# Nanobody substitutions against FAD assembly factor SdhE

The target is FAD assembly factor SdhE from Rhodospirillales: MAESLDIRRKRLKLLSHQRGMLETSLLLRAFAERFLPDLNADGLDRYEAVVDALDNDLMDWIVGKTPPPAHIDPGIIEIIKNIRNET

The starting nanobody, numbered sequentially like the target, is: QVQLVESGGGLVQAGGSLRLSCAASGFTGPPLYIAWYRQAPGKEREWVAAIDVRGGTTKYADSVKGRFTISRDNAKNTVYLQMNSLKPEDTAVYYCYVLSPSVYWGQGTQVTVSA

Folding the sequences together gives this model.
Amino acid sequence: MAESLDIRRKRLKLLSHQRGMLETSLLLRAFAERFLPDLNADGLDRYEAVVDALDNDLMDWIVGKTPPPAHIDPGIIEIIKNIRNET
Amino acid sequence: QVQLVESGGGLVQAGGSLRLSCAASGFTGPPLYIAWYRQAPGKEREWVAAIDVRGGTTKYADSVKGRFTISRDNAKNTVYLQMNSLKPEDTAVYYCYVLSPSVYWGQGTQVTVSA
């Protein structure tokens, strides 16, 4: 086993903050703070797919320019859209 | 085993009402985000409404604001979507979605609104 869930959550939280685009960093940080503590390994797999996306692709999904591809859960993208609409 | 079971769909005339239910079972803790989506034939799945449980907030797509109300009954582990003033454009399969501890989708319930 390479990585504990606690280490994985910390790594994903860090990667959520360390993005080249300020808006994606703020949005993913907000998601991570709210949800990562309660996600199991499969839930973290689903979020990691979003973290691995390029900022430009992620913003295209969030603003509704393109739908997310099949490997990205549309529910997670919609939660991020809702966070954006509150701010 | 986690299960989400939607019910309450059916055929209704425009202007009518329906209440959808999503019964959740097999969760070891409370879900943190519960939402309804819908998908019309040939269209992308569309978000409709959500409860963010931790924040205590509800949110709605612009197309359903003022007509639909999402609510939950914690004792029954059930989420509801009250749909009023239904329009033919609301015709779709409605899906329940839960996030936490993982991603869960229900199988859907058909809503058909006739003119």

All structures and binding outcomes here are predicted by computation, and none is measured.

## The CDR loops along the target's R34–G43 stretch

Round 1 makes G55T in CDR2, where the glycine only grazes the target's R34. Predicted binding is about the same as for the starting design, which remains the reference, meaning the best design so far. The threonine finds no lasting contact, so it probably has little to add at this edge of the interface.

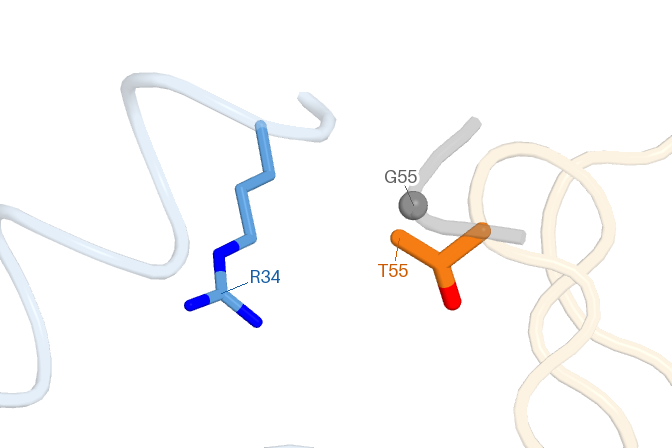
G55T near target R34, with the old side chain in gray, the new one in orange and target residues in blue. Dashes in these pictures mark polar contacts in a single prediction; the text goes by what most predictions agree on, which may be fewer bonds.

Round 2 tries L32I in CDR1, replacing a leucine that rests against the target's F35 and D38. The variant scores level with the reference and is not kept. Isoleucine reaches the same two residues, suggesting that either shape of this hydrophobic side chain fits.

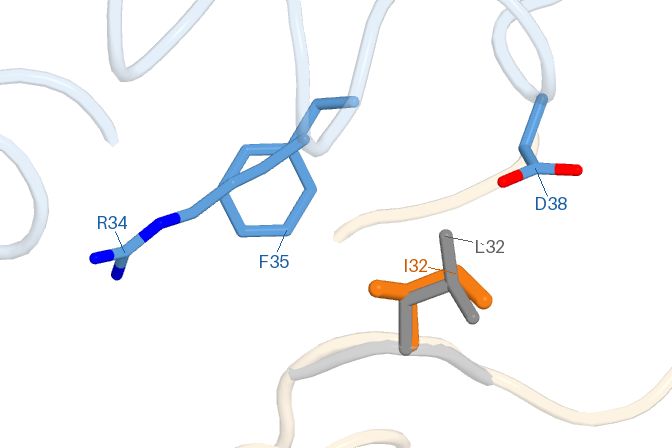
L32I with target R34, F35 and D38.

Round 3 combines D52N + S102G. In CDR2, D52 forms a salt bridge with the target's R34, while S102 in CDR3 hydrogen-bonds to the target's D42. Predicted binding is weaker. N52 has no stable partner, G102 only brushes the target, and the binder's Y33 loses its hydrogen bond to N82. A new backbone bond from the binder's V103 to D42 apparently fails to compensate, though the cost cannot be divided between the substitutions.

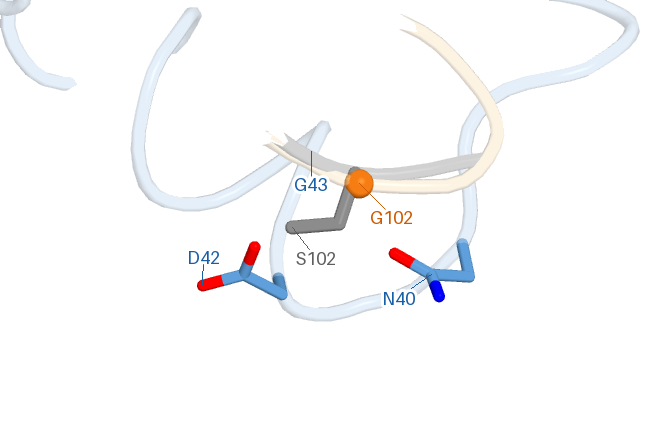
S102G with target N40, D42 and G43.

In round 4, L32V + P101R changes the leucine lying on the target's F35 and D38, and a CDR3 proline that shares a backbone-to-backbone hydrogen bond with the target's N40. The pair scores below the reference. R101 keeps that bond, but V32 reaches only F35, and the binder's L99 loses contact with the target's F31, L39 and I79. Thinner hydrophobic packing is a plausible cause, and either substitution could be responsible.

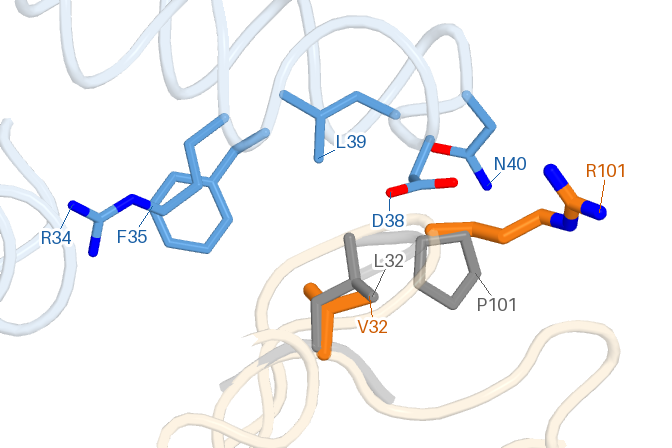
P101R and L32V with target R34, F35, D38, L39 and N40.

Round 5 pairs G55D + S100R. Both original residues are peripheral, with G55 skimming the target's R34 and S100, in CDR3, skimming D38 and L39. Predicted binding is much weaker. D55 still hardly reaches R34, R100 lies against D38 without a salt bridge, and the binder's Y33 leaves F35. These modest changes do not explain so large a drop.

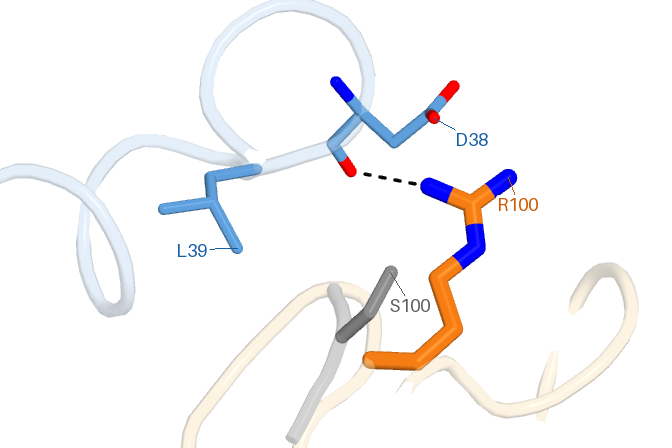
S100R with target D38 and L39.

Round 6 makes R54Y in CDR2. The arginine forms a salt bridge with the target's D38 and a hydrogen bond to the backbone of R34. This scores far below the reference, and the tyrosine cannot be placed reliably. A neutral ring cannot replace the charge pairing with D38, which probably accounts for part of the loss.

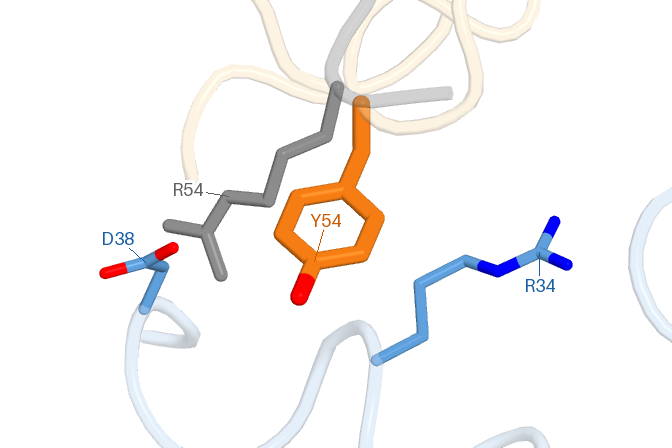
R54Y with target R34 and D38.

Round 7 tests Y33F in CDR1, where tyrosine contacts the target's F35 and I79 and hydrogen-bonds to N82. Predicted binding becomes much weaker. Phenylalanine retains only I79. A ring this large may need its hydroxyl to sit well here, which need not mean that every side chain requires the N82 bond.

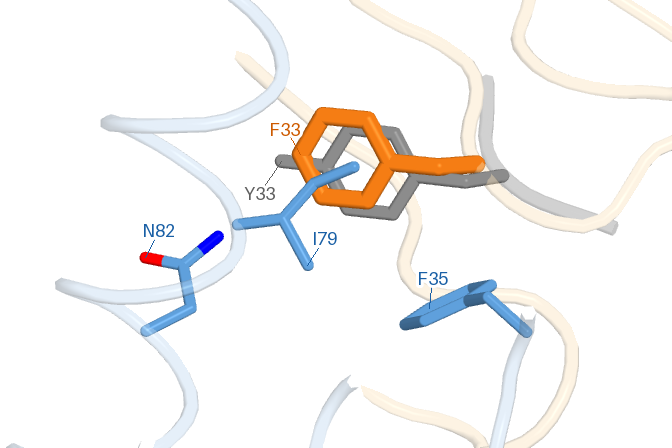
Y33F with target F35, I79 and N82.

Round 8 introduces S102L, replacing the serine that lies against the target's D42 and hydrogen-bonds to it. The design falls far below the reference, which is still the starting sequence. The leucine's position is uncertain, but a bulky, nonpolar group with no hydroxyl seems a poor neighbor for a carboxylate.

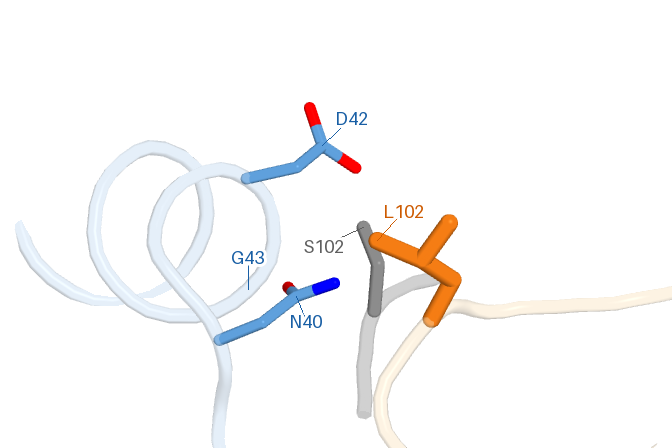
S102L with target N40, D42 and G43.

## Contacts around the target's N40, N82 and E86

Round 9 makes K59Y in CDR2. The lysine lies along the target's N82 and E86 and forms a salt bridge with the latter. Predicted binding is stronger, and this becomes the reference. Tyrosine keeps both contacts and hydrogen-bonds to E86, although the binder's W105 loses its bond to D73. A rigid ring with a polar tip may suit this helix surface better than a flexible, charged chain.

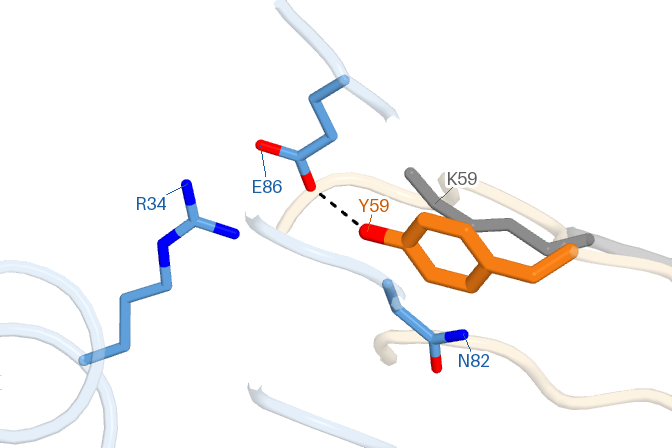
K59Y with target R34, N82 and E86.

Round 10 tries P101A at the proline whose backbone bonds to the target's N40. It scores above the reference and is carried forward alongside K59Y. Alanine preserves the N40 interactions, but the binder's Y33 and L99 lose the target's F35 and F31 respectively, and its D52 ends up near the like-charged E86. The contacts do not explain the gain; perhaps removing the proline lets CDR3 settle more comfortably.

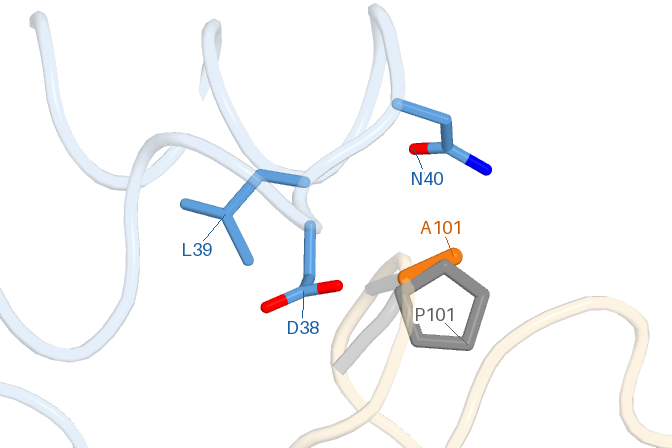
P101A with target D38, L39 and N40.

Round 11 applies D52E + S102L to the aspartate paired with the target's R34, now also close to E86, and the serine bonded to D42. Predicted binding is far weaker. Neither new side chain has a dependable placement. S102L caused a large drop by itself in round 8, so this says little about glutamate at 52.

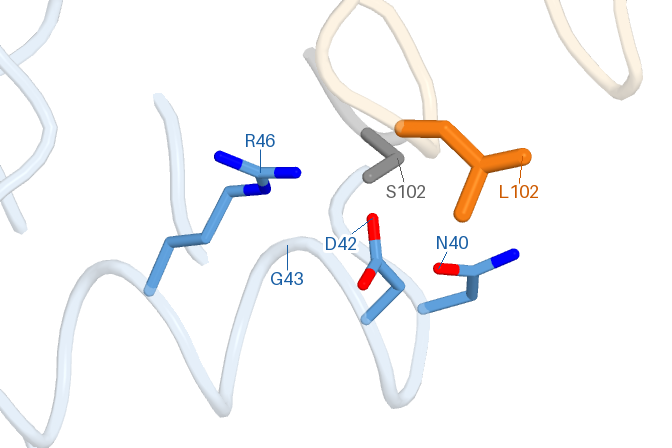
S102L with target N40, D42, G43 and R46.

Round 12 makes Y59F, removing the hydroxyl that bonds to the target's E86. The result scores below the reference, so tyrosine stays. Phenylalanine still covers N82 and E86, and the binder's R54 regains a bond to the R34 backbone, but the E86 hydrogen bond is gone. The tyrosine's advantage therefore seems to depend at least partly on its hydroxyl.

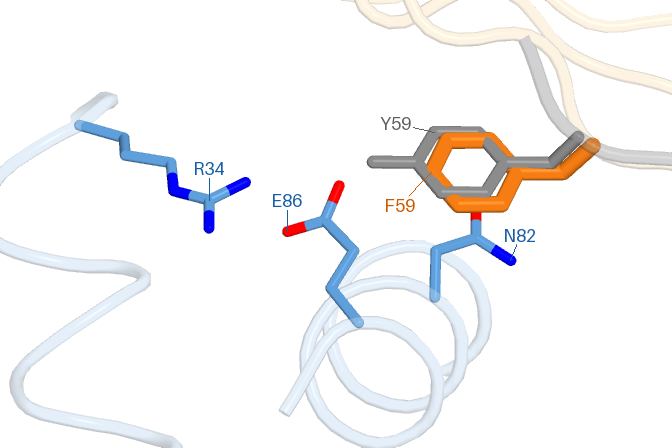
Y59F with target R34, N82 and E86.

Round 13 changes two CDR1 residues with P31L + Y33V. The binder's P31 has no persistent contact, and Y33 at this point touches the target's I79 and hydrogen-bonds to N82. Predicted binding is stronger, and both substitutions enter the reference. L31 makes no lasting contact either, while V33 gives up the N82 bond and touches both F35 and I79.

Elsewhere, the binder's W47 gains contact with N82, L99 recovers F31, S102 adds a hydrogen bond to R46, and D52 is no longer close to E86. A compact hydrophobic residue at 33 may let the surfaces fit together better than phenylalanine did. However, L31 could be reshaping the loop, so neither substitution can take the credit alone.

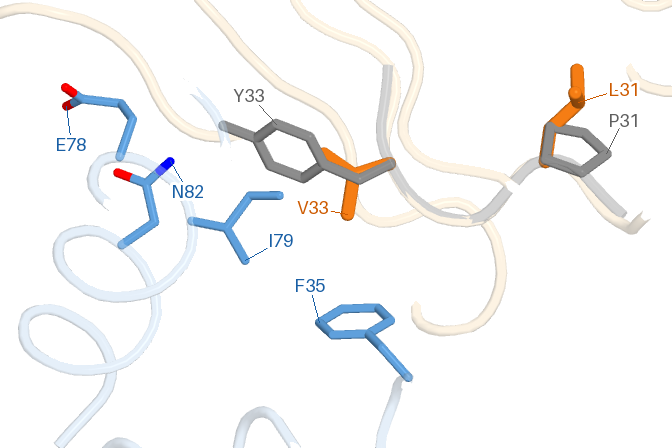
Y33V and P31L with target F35, E78, I79 and N82.

## CDR2 opposite the target's D38

Round 14 tests R54N, replacing the arginine that forms a salt bridge with the target's D38. This scores below the reference. Asparagine holds no steady contact, the binder's S102 loses its bond to R46, and D52 again sits near E86. The short, neutral side chain probably lacks both the reach and the charge that D38 favors.

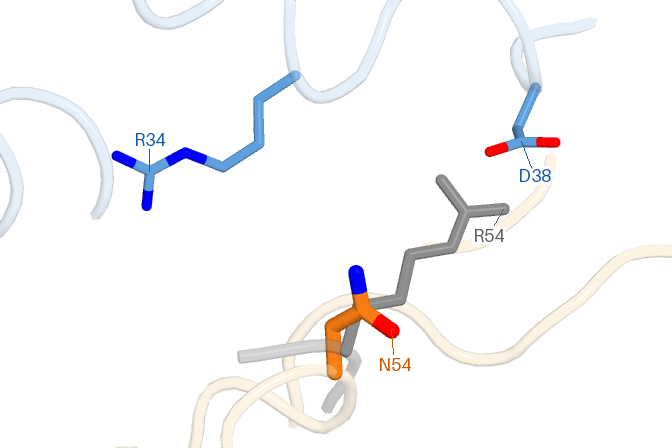
R54N with target R34 and D38.

Round 15 reverses the charge of the same D38 partner with R54E. Predicted binding is much weaker. Glutamate only just reaches the target's R34, and the binder's W47 and S102 lose their links to N82 and R46. Putting a negative charge near D38 likely adds repulsion to the cost of the missing salt bridge.

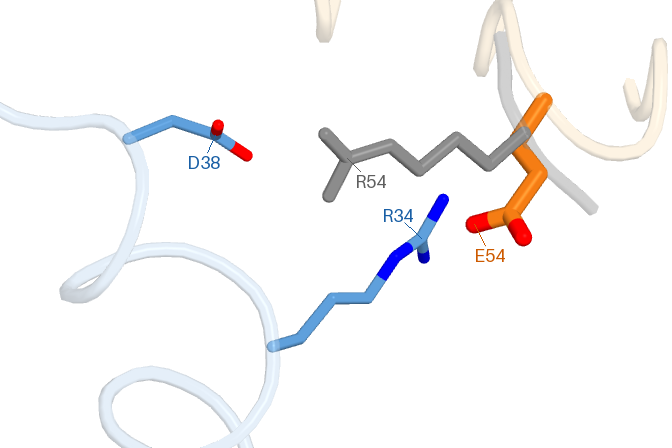
R54E with target R34 and D38.

Round 16 makes R54K, keeping a positive charge opposite the target's D38. The design scores below the reference, and arginine is retained. Lysine makes only glancing contact with R34 and forms no bridge to D38, while the changes at the binder's S102 and D52 repeat those of round 14. Charge alone appears insufficient, and arginine's longer reach and broad guanidinium group may be what secure the pairing.

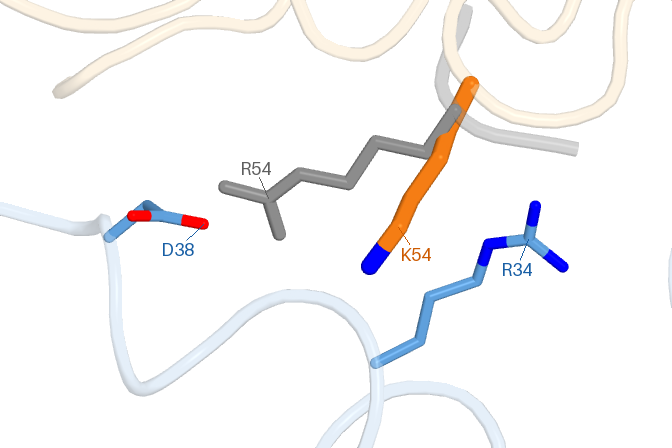
R54K with target R34 and D38.

## CDR3 around the target's D73

Round 17 combines D52Q + V103W. D52 bridges to the target's R34, and V103 nestles against R46, D73 and I76. Predicted binding comes out weaker. Q52 trades the salt bridge for a hydrogen bond to R34. W103 keeps the valine's contacts and extends to the target's F31, L39 and G43, while the binder's L99 loses F31. The lost charge or crowding by tryptophan could each outweigh the added surface, and this pair cannot separate them.

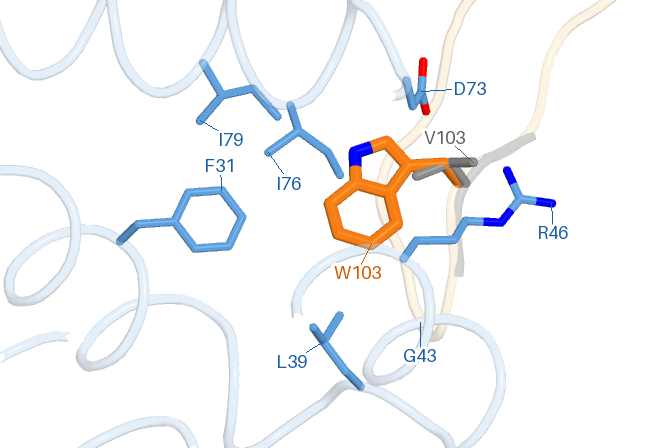
V103W with target F31, L39, G43, R46, D73, I76 and I79.

Round 18 makes Y97I, where the tyrosine hydrogen-bonds to the target's D73 and leans on G75. It scores far below the reference. Isoleucine touches G75 and E78 but cannot bond to D73. The binder's R45 picks up P74 and a salt bridge with E78, W47 moves from E78 to N85, and Y59 loses both its N82 contact and its E86 bond. Such widespread changes suggest that Y97 helps set the orientation of the whole nanobody.

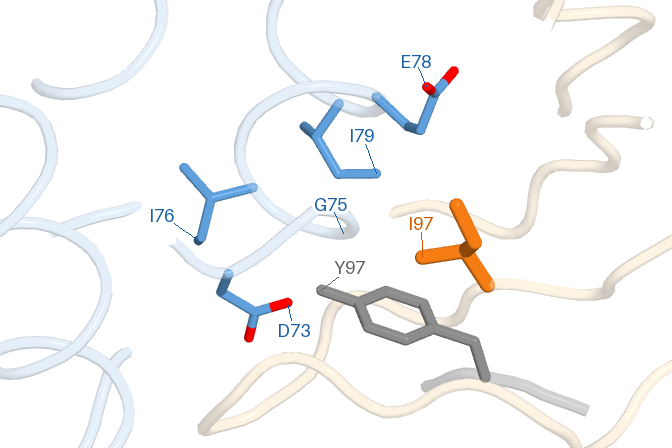
Y97I with target D73, G75, I76, E78 and I79.

## What SdhE wants from a binder

The best design is the round 13 reference, carrying P31L + Y33V + K59Y + P101A. It scores far above the start, and its interface is predicted with confidence.

Its sequence is: QVQLVESGGGLVQAGGSLRLSCAASGFTGPLLVIAWYRQAPGKEREWVAAIDVRGGTTYYADSVKGRFTISRDNAKNTVYLQMNSLKPEDTAVYYCYVLSASVYWGQGTQVTVSA

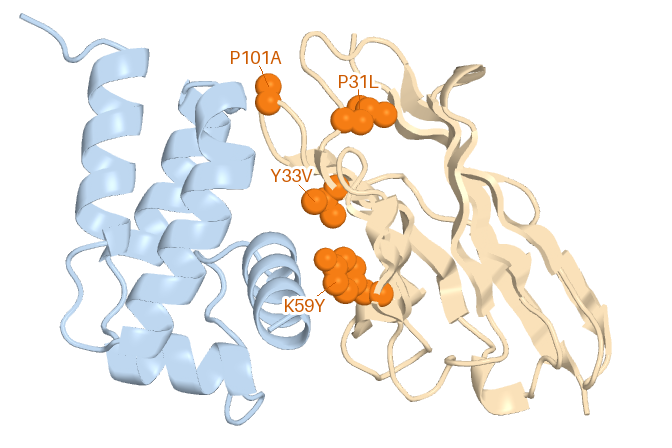
The final complex, with the target in pale blue, the binder in pale orange and side chains that differ from the start as orange spheres.

The predictions favor aliphatic side chains over the target's hydrophobic F31, F35, I76 and I79, supplied by the binder's L32, V33, L99 and V103. Isoleucine does as well at 32, and V33 is supported only together with L31. Framework W47 covers the target's E78 and N82, although it was never varied.

Around that patch, the predictions favor specific polar partners: arginine at 54 for the target's D38, tyrosine at 59 for E86, tyrosine at 97 for D73, and serine at 102 for D42 and R46. Alanine is preferred to proline at 101, where the backbone bonds to N40. Aspartate at 52 pairs with R34 and is the cautious choice, since it was only replaced in double substitutions.

Predicted binding is weaker with tyrosine, asparagine, glutamate or even lysine at 54, phenylalanine at 33 or 59, isoleucine at 97, and leucine at 102. These are the substitutions to avoid, and most of them remove a well-placed polar group facing one of the target's acidic residues.